A tyrosine on a loop was the only aromatic residue in the largely helical site on this target, a bacterial 4a-hydroxytetrahydrobiopterin dehydratase.

Target sequence: MLISPDEINKSLSNYGWKYNNNKITKSYSFNAYINGIDFVNRIAELAEKNNHHPDIYIGWCNVDISITSNDMGGVTTNCVNLGMGIDNIFEQIEQK

Starting nanobody (VHH): DVQLVESGGGLVQPGGSLRLSCAASGFSISRYIVGWFRQAPGKEREFIGAIMGVLNILYYADSEQGRFTISRDNSKNTLYLQMNSLRPEDTAVYYCAKIFYFPEDGQGPEDIAYWGQGTLVTVSS

Backbone model:
Amino acid sequence: MLISPDEINKSLSNYGWKYNNNKITKSYSFNAYINGIDFVNRIAELAEKNNHHPDIYIGWCNVDISITSNDMGGVTTNCVNLGMGIDNIFEQIEQK
Amino acid sequence: DVQLVESGGGLVQPGGSLRLSCAASGFSISRYIVGWFRQAPGKEREFIGAIMGVLNILYYADSEQGRFTISRDNSKNTLYLQMNSLRPEDTAVYYCAKIFYFPEDGQGPEDIAYWGQGTLVTVSS
Repeated sequence: MLISPDEINKSLSNYGWKYNNNKITKSYSFNAYINGIDFVNRIAELAEKNNHHPDIYIGWCNVDISITSNDMGGVTTNCVNLGMGIDNIFEQIEQK
Repeated sequence: DVQLVESGGGLVQPGGSLRLSCAASGFSISRYIVGWFRQAPGKEREFIGAIMGVLNILYYADSEQGRFTISRDNSKNTLYLQMNSLRPEDTAVYYCAKIFYFPEDGQGPEDIAYWGQGTLVTVSS
């Protein structure tokens, strides 16, 4: 089910997810580079289980996530579900 | 720490109603997927239904017959299960859960992040 940009902004913006260019995006910061890599590895496991893969950009102690559904042409409820799963992973990553 | 504390269980007669509560702490139910499961004696844990809080989308197990309603109160960080027309086969321990992943094509969630301790519901004369 596709979700409108207005509903995305209303429901998700306070949690750090932004709507841009038919995608939802969020940036995550880490105290150590390796914590970001651990985060990415756990996301990869989730993505494989769901057969739904985000775009992931790995910077210095920073990871940028971008999610959309190419098959549906936009942001779906599955995209939001994946985003919340990624937030759960981040909350489980021990830093410092 | 994440905690889920179920309450409201007890003894109820067939045909009766009961409302279960799940008080959450350590996370916001308005953001995540939270739901209800039950486990009858000698059976596997069975999914009842869930709500994706951020979008306010309800999911019910395909086996649900419309007797149970899931709701929440975000100001109290509390999830509810309203159970009506109770039958002896509804006797079970009822669990609240924070759900890590919910496949939309599946029979319910595959991964549970946190479980509550459960509340016993007994439906008997």

All structures and binding outcomes here were computed predictions, not measurements. Numbering ran sequentially along each chain rather than by an antibody scheme. Each variant mutated the parent, the best nanobody so far, and was compared with it.

The first mutation was glutamate 104 to glycine in CDR3, where the glutamate had hydrogen-bonded to target Thr77 and rested against Asn78. In this variant, predicted recognition of the target was poorer. No reliable pose emerged, perhaps because glycine gave up those contacts and loosened the loop.

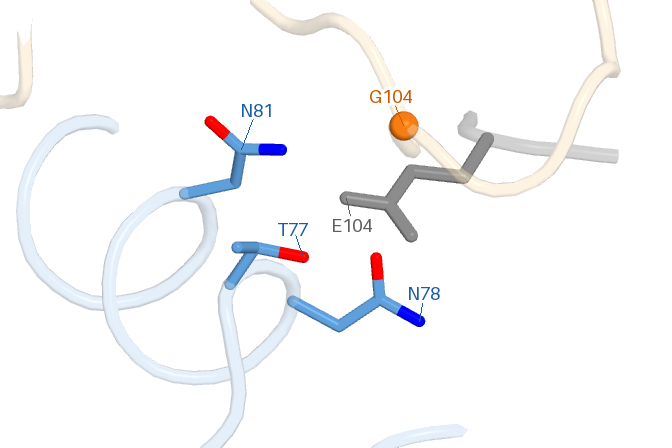
Glutamate 104 to glycine, with the old residue gray, the new one orange, and target Thr77, Asn78 and Asn81 blue. These views use one predicted model apiece and draw its polar contacts as dashes; some don't hold up in repeat predictions, and the text doesn't count them.

Leucine 55 to arginine replaced a CDR2 contact with target Val80. Predicted affinity fell sharply. The binder could not be placed confidently, suggesting that this hydrophobic spot accommodated a charge badly.

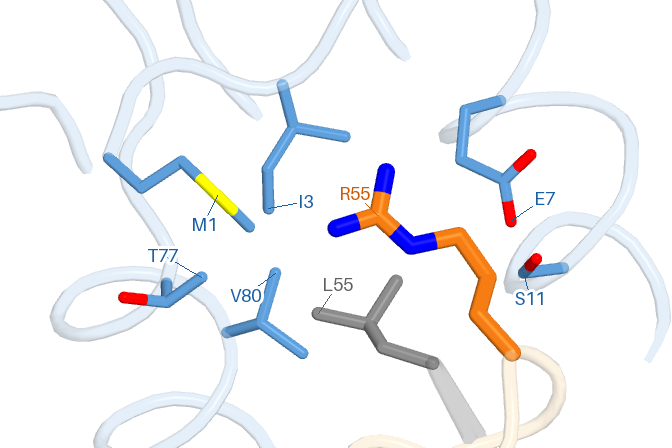
Leucine 55 to arginine, overlaid on the parent's pose near target Ile3, Glu7 and Val80.

Arginine 31 to lysine came with asparagine 56 to glycine and aspartate 111 to alanine. In CDR1, Arg31 had touched target Tyr15 and paired with Asp87; Asn56 had no steady partner, and Asp111 in CDR3 had paired with target Lys49. The short version was that worse binding was expected. The pose was uncertain, and disturbing either salt bridge could have contributed.

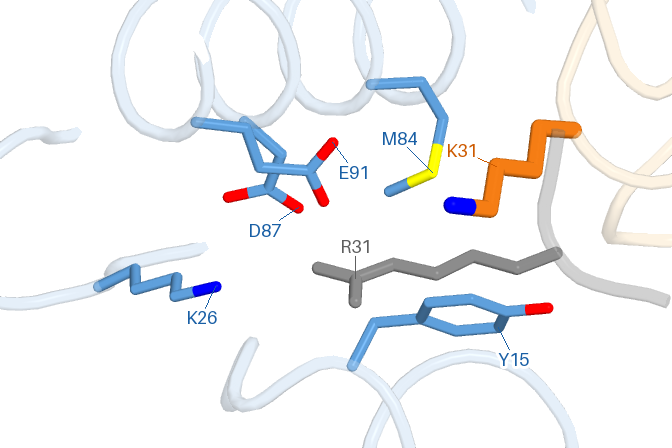
Arginine 31 to lysine near target Tyr15, Lys26 and Asp87.

Arginine 31 to serine removed that same arginine, alongside valine 54 to methionine in CDR2, where the valine had nestled among target Ser11, Leu12, Tyr15 and Met84. Modelled recognition was poorer. With no dependable pose, a lost salt bridge and crowding by methionine both remained plausible.

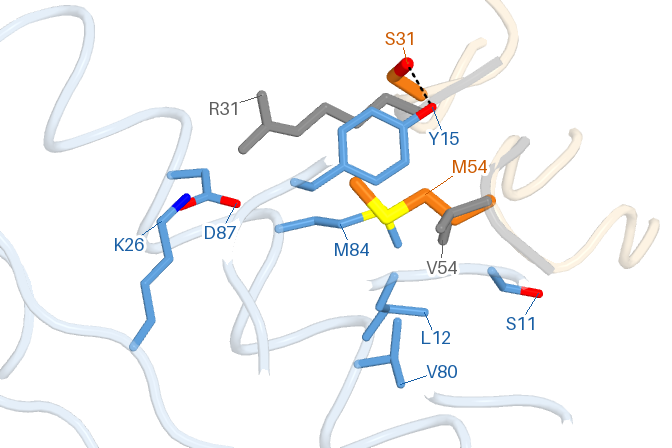
Valine 54 to methionine and arginine 31 to serine near target Tyr15, Met84 and Asp87.

Methionine 52 to leucine accompanied phenylalanine 102 to tyrosine. Met52 in CDR2 had lain against target Val80 and Asn81, while the Phe102 backbone in CDR3 had bonded to that asparagine. Predicted affinity rose, and this variant became the parent. In a shifted pose, Leu52 met target Thr77 and Val80, the Tyr102 backbone bonded to target Asn78, and binder Ile33 gained a backbone bond to target Asn81. Neither mutation could be credited alone.

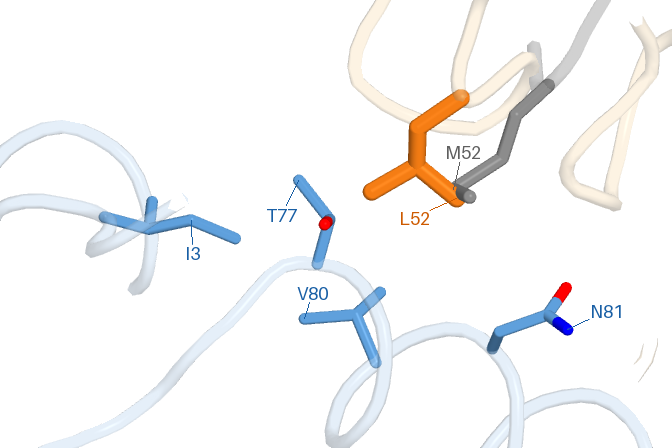
Methionine 52 to leucine near target Thr77, Val80 and Asn81.

Leucine 55 to glutamine altered a side chain now surrounded by target Ile3, Ser11, Leu12 and Val80. In short, far worse binding was expected. No trustworthy pose formed even with this neutral replacement, so the patch probably needed a hydrophobic partner.

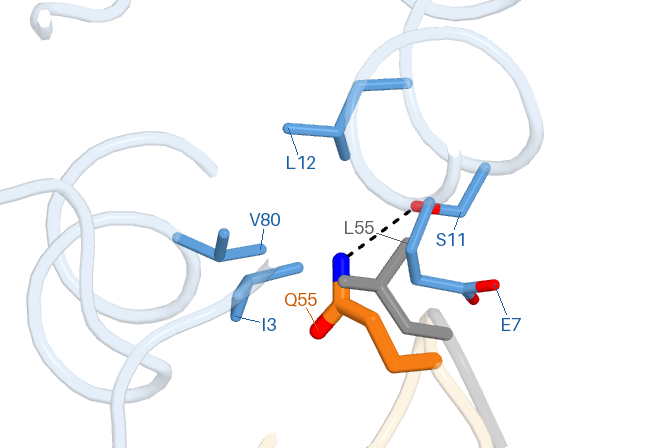
Leucine 55 to glutamine near target Ile3, Leu12 and Val80.

Next came isoleucine 33 to proline, tyrosine 59 to histidine and tyrosine 102 to asparagine. The old residues had contacted, respectively, target Thr77 and Asn81, Met1, and Asn78. Predicted recognition was much poorer. The pose was unresolved; proline's lack of a backbone hydrogen to donate was one possible cause.

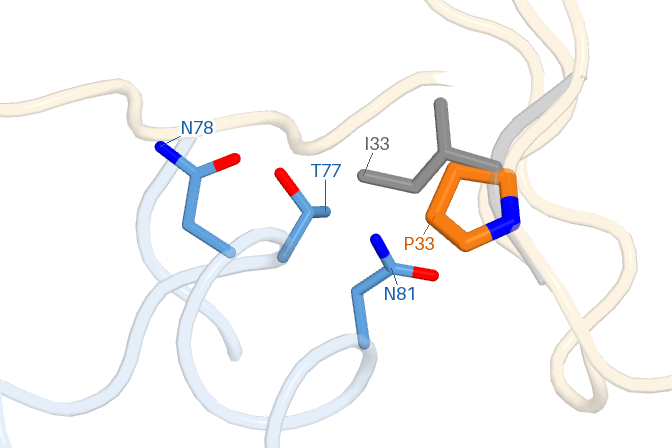
Isoleucine 33 to proline, overlaid on the parent's pose near target Thr77 and Asn81.

Phenylalanine 100 to leucine was paired with tyrosine 101 to phenylalanine in CDR3. Phe100 had leaned on target Lys49 and Asn50, with backbone bonds to Asn50 and Asn81, and Tyr101 had touched target Asn78. Computed affinity went down. The binder shifted, bringing Leu100 to target Gly85 and Asn88, and Phe101 to target Leu46, Asn50, Asn81 and Leu82. These gains apparently did not repay losses such as binder Ile33's backbone bond.

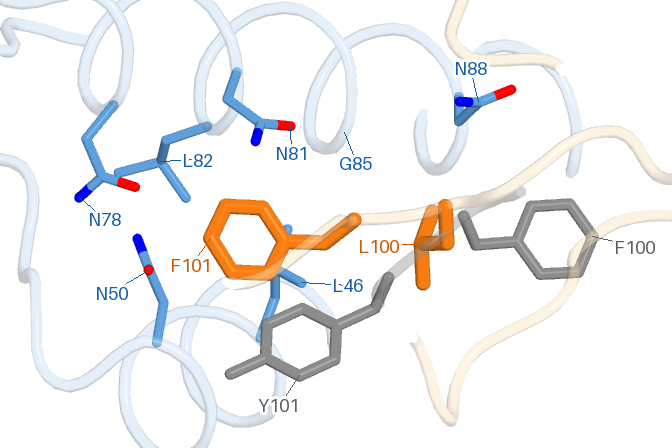
Phenylalanine 100 to leucine and tyrosine 101 to phenylalanine near target Leu46 and Gly85, with the parent overlaid.

Isoleucine 33 to arginine, leucine 55 to aspartate and tyrosine 102 to histidine changed the partners of target Asn81, the Val80 patch and Asn78. The short version was a prediction of far worse binding. No pose was convincing. Charge at position 55 was again a suspect, though not isolated.

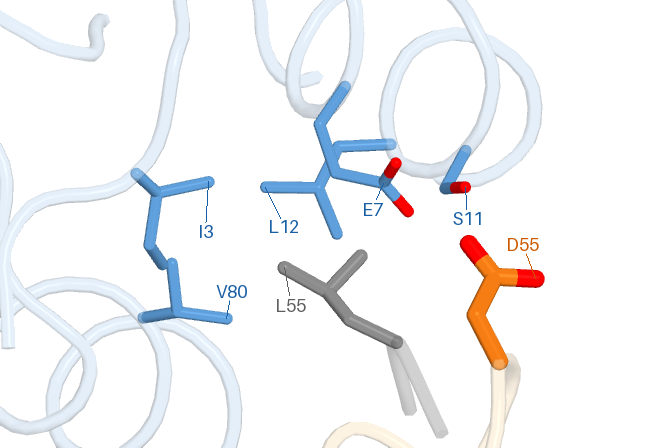
Leucine 55 to aspartate, overlaid on the parent's pose near target Leu12 and Val80.

Phenylalanine 100 to leucine was then tried alone, removing the ring beside target Lys49 and Asn50. Modelled recognition was poorer. Leu100 again moved to target Gly85 and Asn88 while binder Ile33 lost its backbone bond, suggesting that the ring had stabilized the parent's pose.

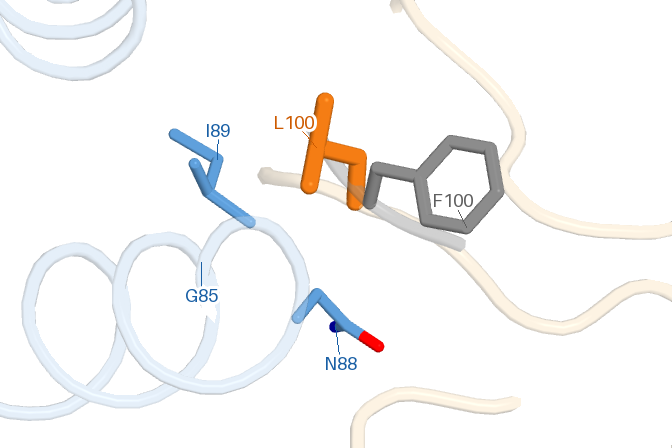
Phenylalanine 100 to leucine near target Gly85, Asn88 and Ile89, with the parent overlaid.

Isoleucine 33 to valine and tyrosine 102 to phenylalanine trimmed residues whose backbones had bonded to target Asn81 and Asn78, respectively. Predicted affinity dropped steeply. Val33 only grazed target Asn81, which now bonded to the Phe102 backbone. Binder Leu55 lost target Ser11 and Leu12, so the cost may have spread to CDR2.

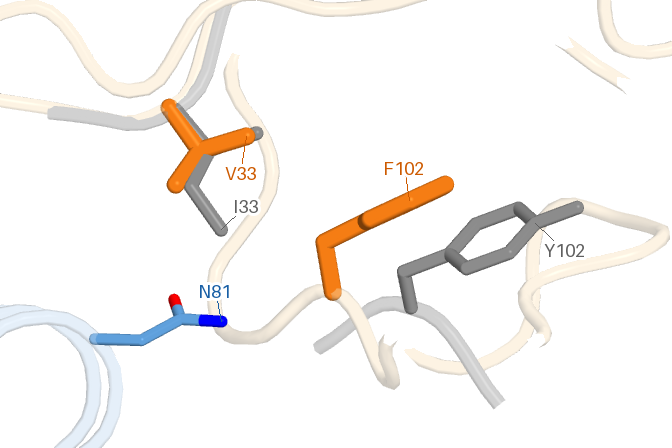
Isoleucine 33 to valine and tyrosine 102 to phenylalanine near target Asn81, with the parent overlaid.

Phenylalanine 100 to leucine returned with proline 103 to asparagine and glycine 106 to arginine. Of these CDR3 residues, only Phe100 had made steady contacts, with target Lys49, Asn50 and Asn81. In short, better binding was expected, and all three mutations were carried forward. The pose shifted, and Leu100 settled against target Leu46, Gly85 and Asn88, bonding backbone to backbone with the glycine. Asn103 hydrogen-bonded to target Asn50, and Arg106 to the backbone of target Lys49. Since leucine alone had hurt, the polar pair plausibly compensated by holding the residues it had left.

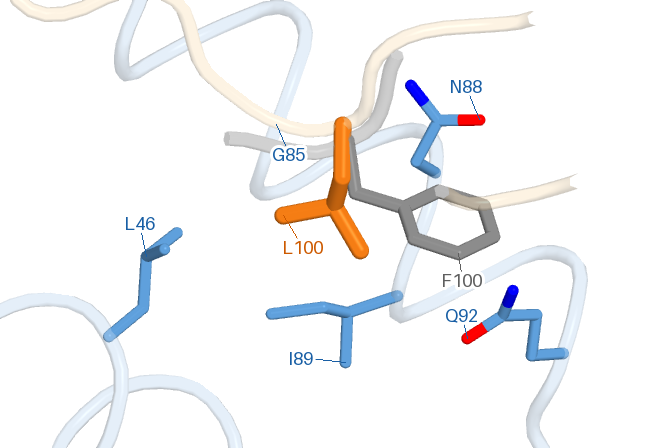
Phenylalanine 100 to leucine near target Leu46, Gly85 and Asn88, with the parent overlaid.

Isoleucine 29 to valine shortened a CDR1 residue with no lasting target contact. Predicted recognition was intact, about level with the parent, which was retained. Valine also stayed out of the interface, probably explaining the tolerance.

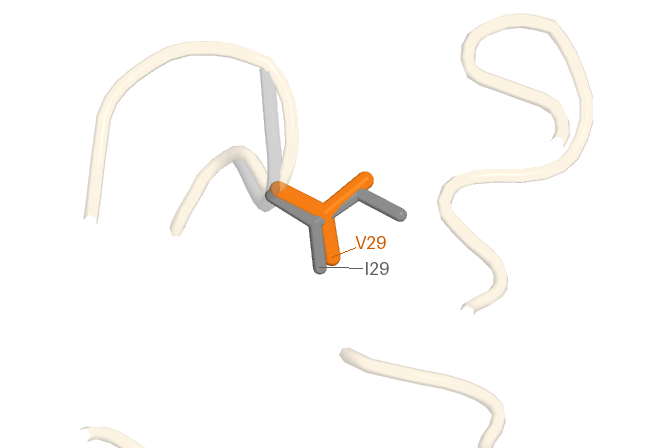
Isoleucine 29 to valine, with no target residue close enough to draw.

Arginine 31 to threonine replaced a residue that had touched target Tyr15 and bridged to Asp87, close to the like charge of Lys26. Computed affinity declined. Thr31 hydrogen-bonded to target Tyr15, but the salt bridge seemed worth more than this bond and any relief from repulsion.

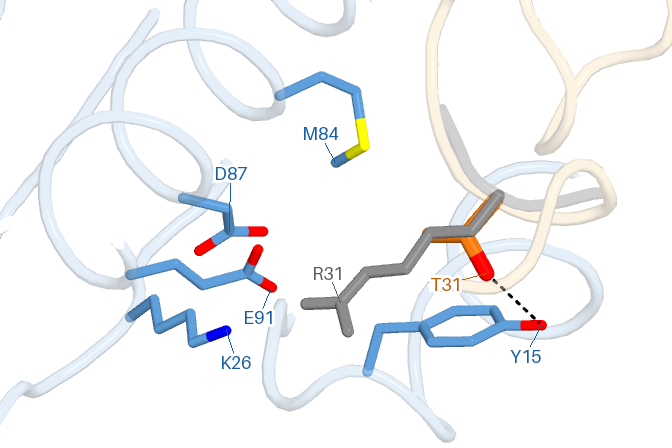
Arginine 31 to threonine near target Tyr15, Lys26 and Asp87.

Isoleucine 99 to proline came with tyrosine 101 to arginine. Ile99 had merely brushed target Asn88, whereas Tyr101 had sat among target Leu46, Asn50, Asn81 and Leu82 and bonded to Asn78. The short version was that far worse binding was predicted. Both replacements made scant contact, and the links from binder Lys98 to target Glu91 and binder Asn103 to target Asn50 disappeared. Lost aromatic packing, a distorted loop or both could have been responsible.

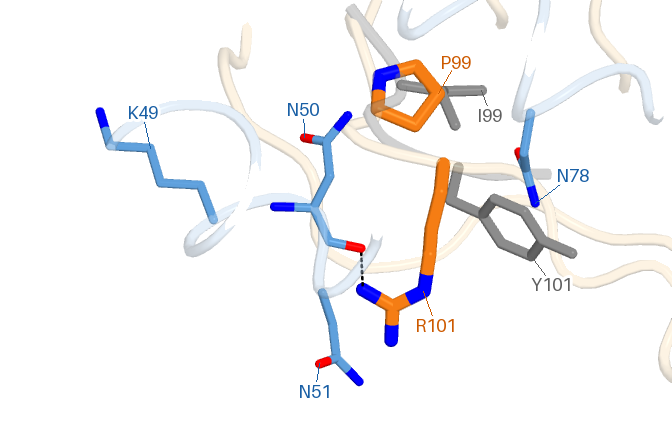
Tyrosine 101 to arginine and isoleucine 99 to proline near target Asn50 and Asn78, with the parent overlaid.

Tyrosine 32 to tryptophan accompanied tyrosine 59 to histidine. Tyr32 had lain along target Met84, Asp87 and Asn88 and bonded to Glu91; Tyr59 had bonded to target Asn81. Modelled recognition was poorer. Trp32 kept most of the packing, and His59 only skimmed target Thr77. Losing both tyrosines' hydrogen bonds may have outweighed new bonds in CDR3.

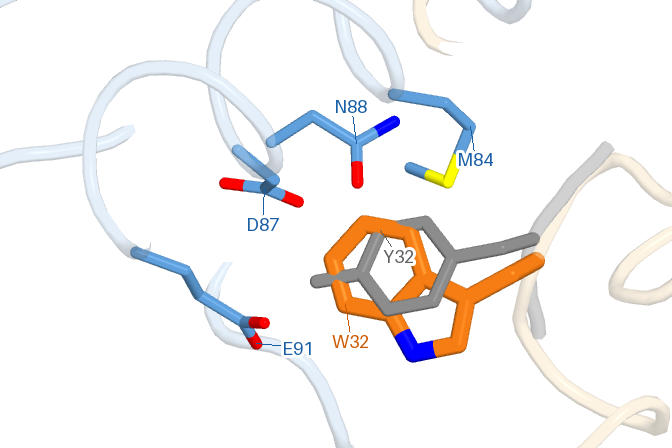
Tyrosine 32 to tryptophan near target Met84, Asp87, Asn88 and Glu91.

Isoleucine 33 to valine, on its own, shortened a CDR1 side chain resting on target Asn81. Predicted affinity went up, making this variant the parent. Val33 scarcely reached that asparagine, while binder Leu100 gained a backbone bond to target Asn88. The contacts did not clearly explain the gain.

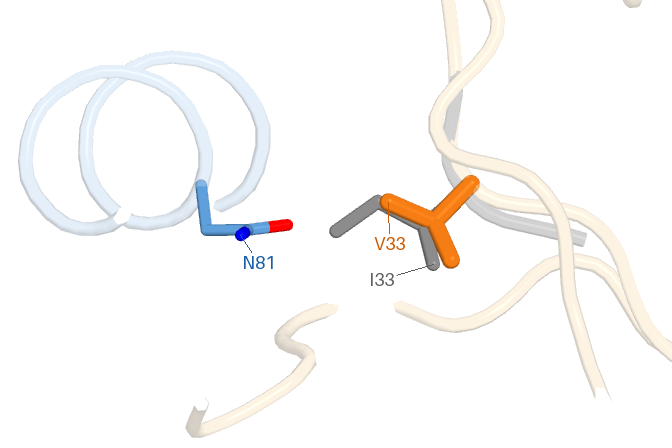
Isoleucine 33 to valine beside target Asn81.

Glutamate 104 to aspartate was combined with aspartate 111 to tyrosine. Glu104 had hydrogen-bonded to target Thr77 and Asn78, and Asp111 had paired with target Lys49. In short, worse binding was expected. Asp104 kept its packing and backbone bond but seemed too short for the side-chain bonds, while Tyr111 traded the salt bridge for contact with target Leu46 and Lys49. Either loss could have mattered.

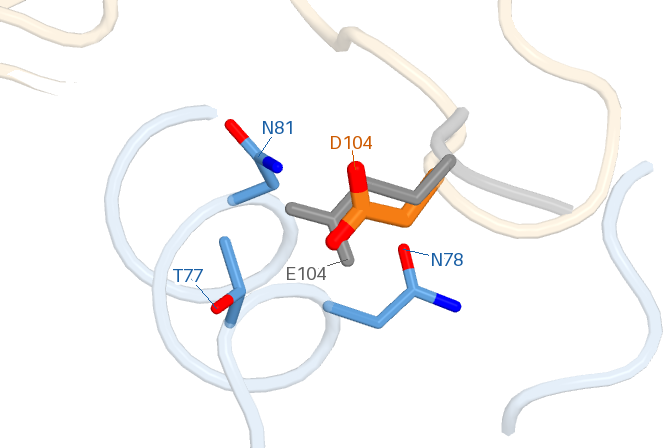
Glutamate 104 to aspartate near target Thr77, Asn78 and Asn81.

The best design carried Val33, Leu52, Leu100, Tyr102, Asn103 and Arg106. Its interface was confidently modelled, and it was predicted to bind far better than the starting nanobody.

Final sequence: DVQLVESGGGLVQPGGSLRLSCAASGFSISRYVVGWFRQAPGKEREFIGAILGVLNILYYADSEQGRFTISRDNSKNTLYLQMNSLRPEDTAVYYCAKILYYNEDRQGPEDIAYWGQGTLVTVSS

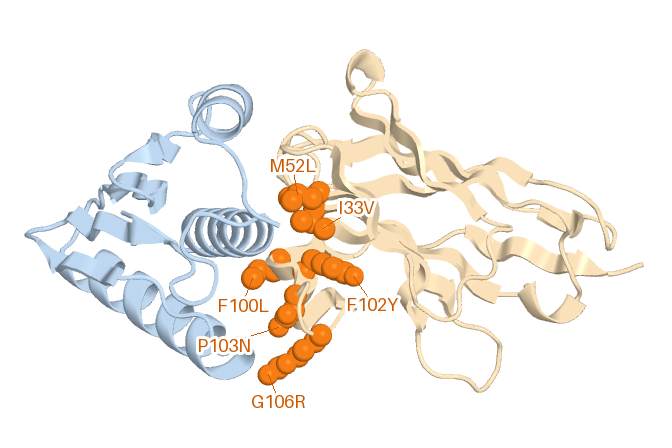
The final complex, with the target pale blue, the binder pale orange and the mutated side chains as orange spheres.

Against this target, the predictions favored hydrophobic packing bordered by polar contacts. The packing came from binder Val54 near target Leu12 and Tyr15, binder Leu55 on target Val80, and the ring of binder Tyr101 against target Leu46 and Leu82. Binder Leu100 suited the surface over target Gly85, but was favored only in the company of Asn103 and Arg106.

Around these, the predictions favored salt bridges from binder Arg31, Lys98 and Asp111 to target Asp87, Glu91 and Lys49, respectively, along with hydrogen-bonding tyrosines at binder positions 32 and 59 and glutamate's reach at 104. They argued against polar or charged residues at 55 and against giving up salt bridges, and disfavored the combinations containing proline at 33 or 99. Val33 and Leu100 each appeared in both better and worse variants, so their predicted value had to be judged together with the rest of the binder.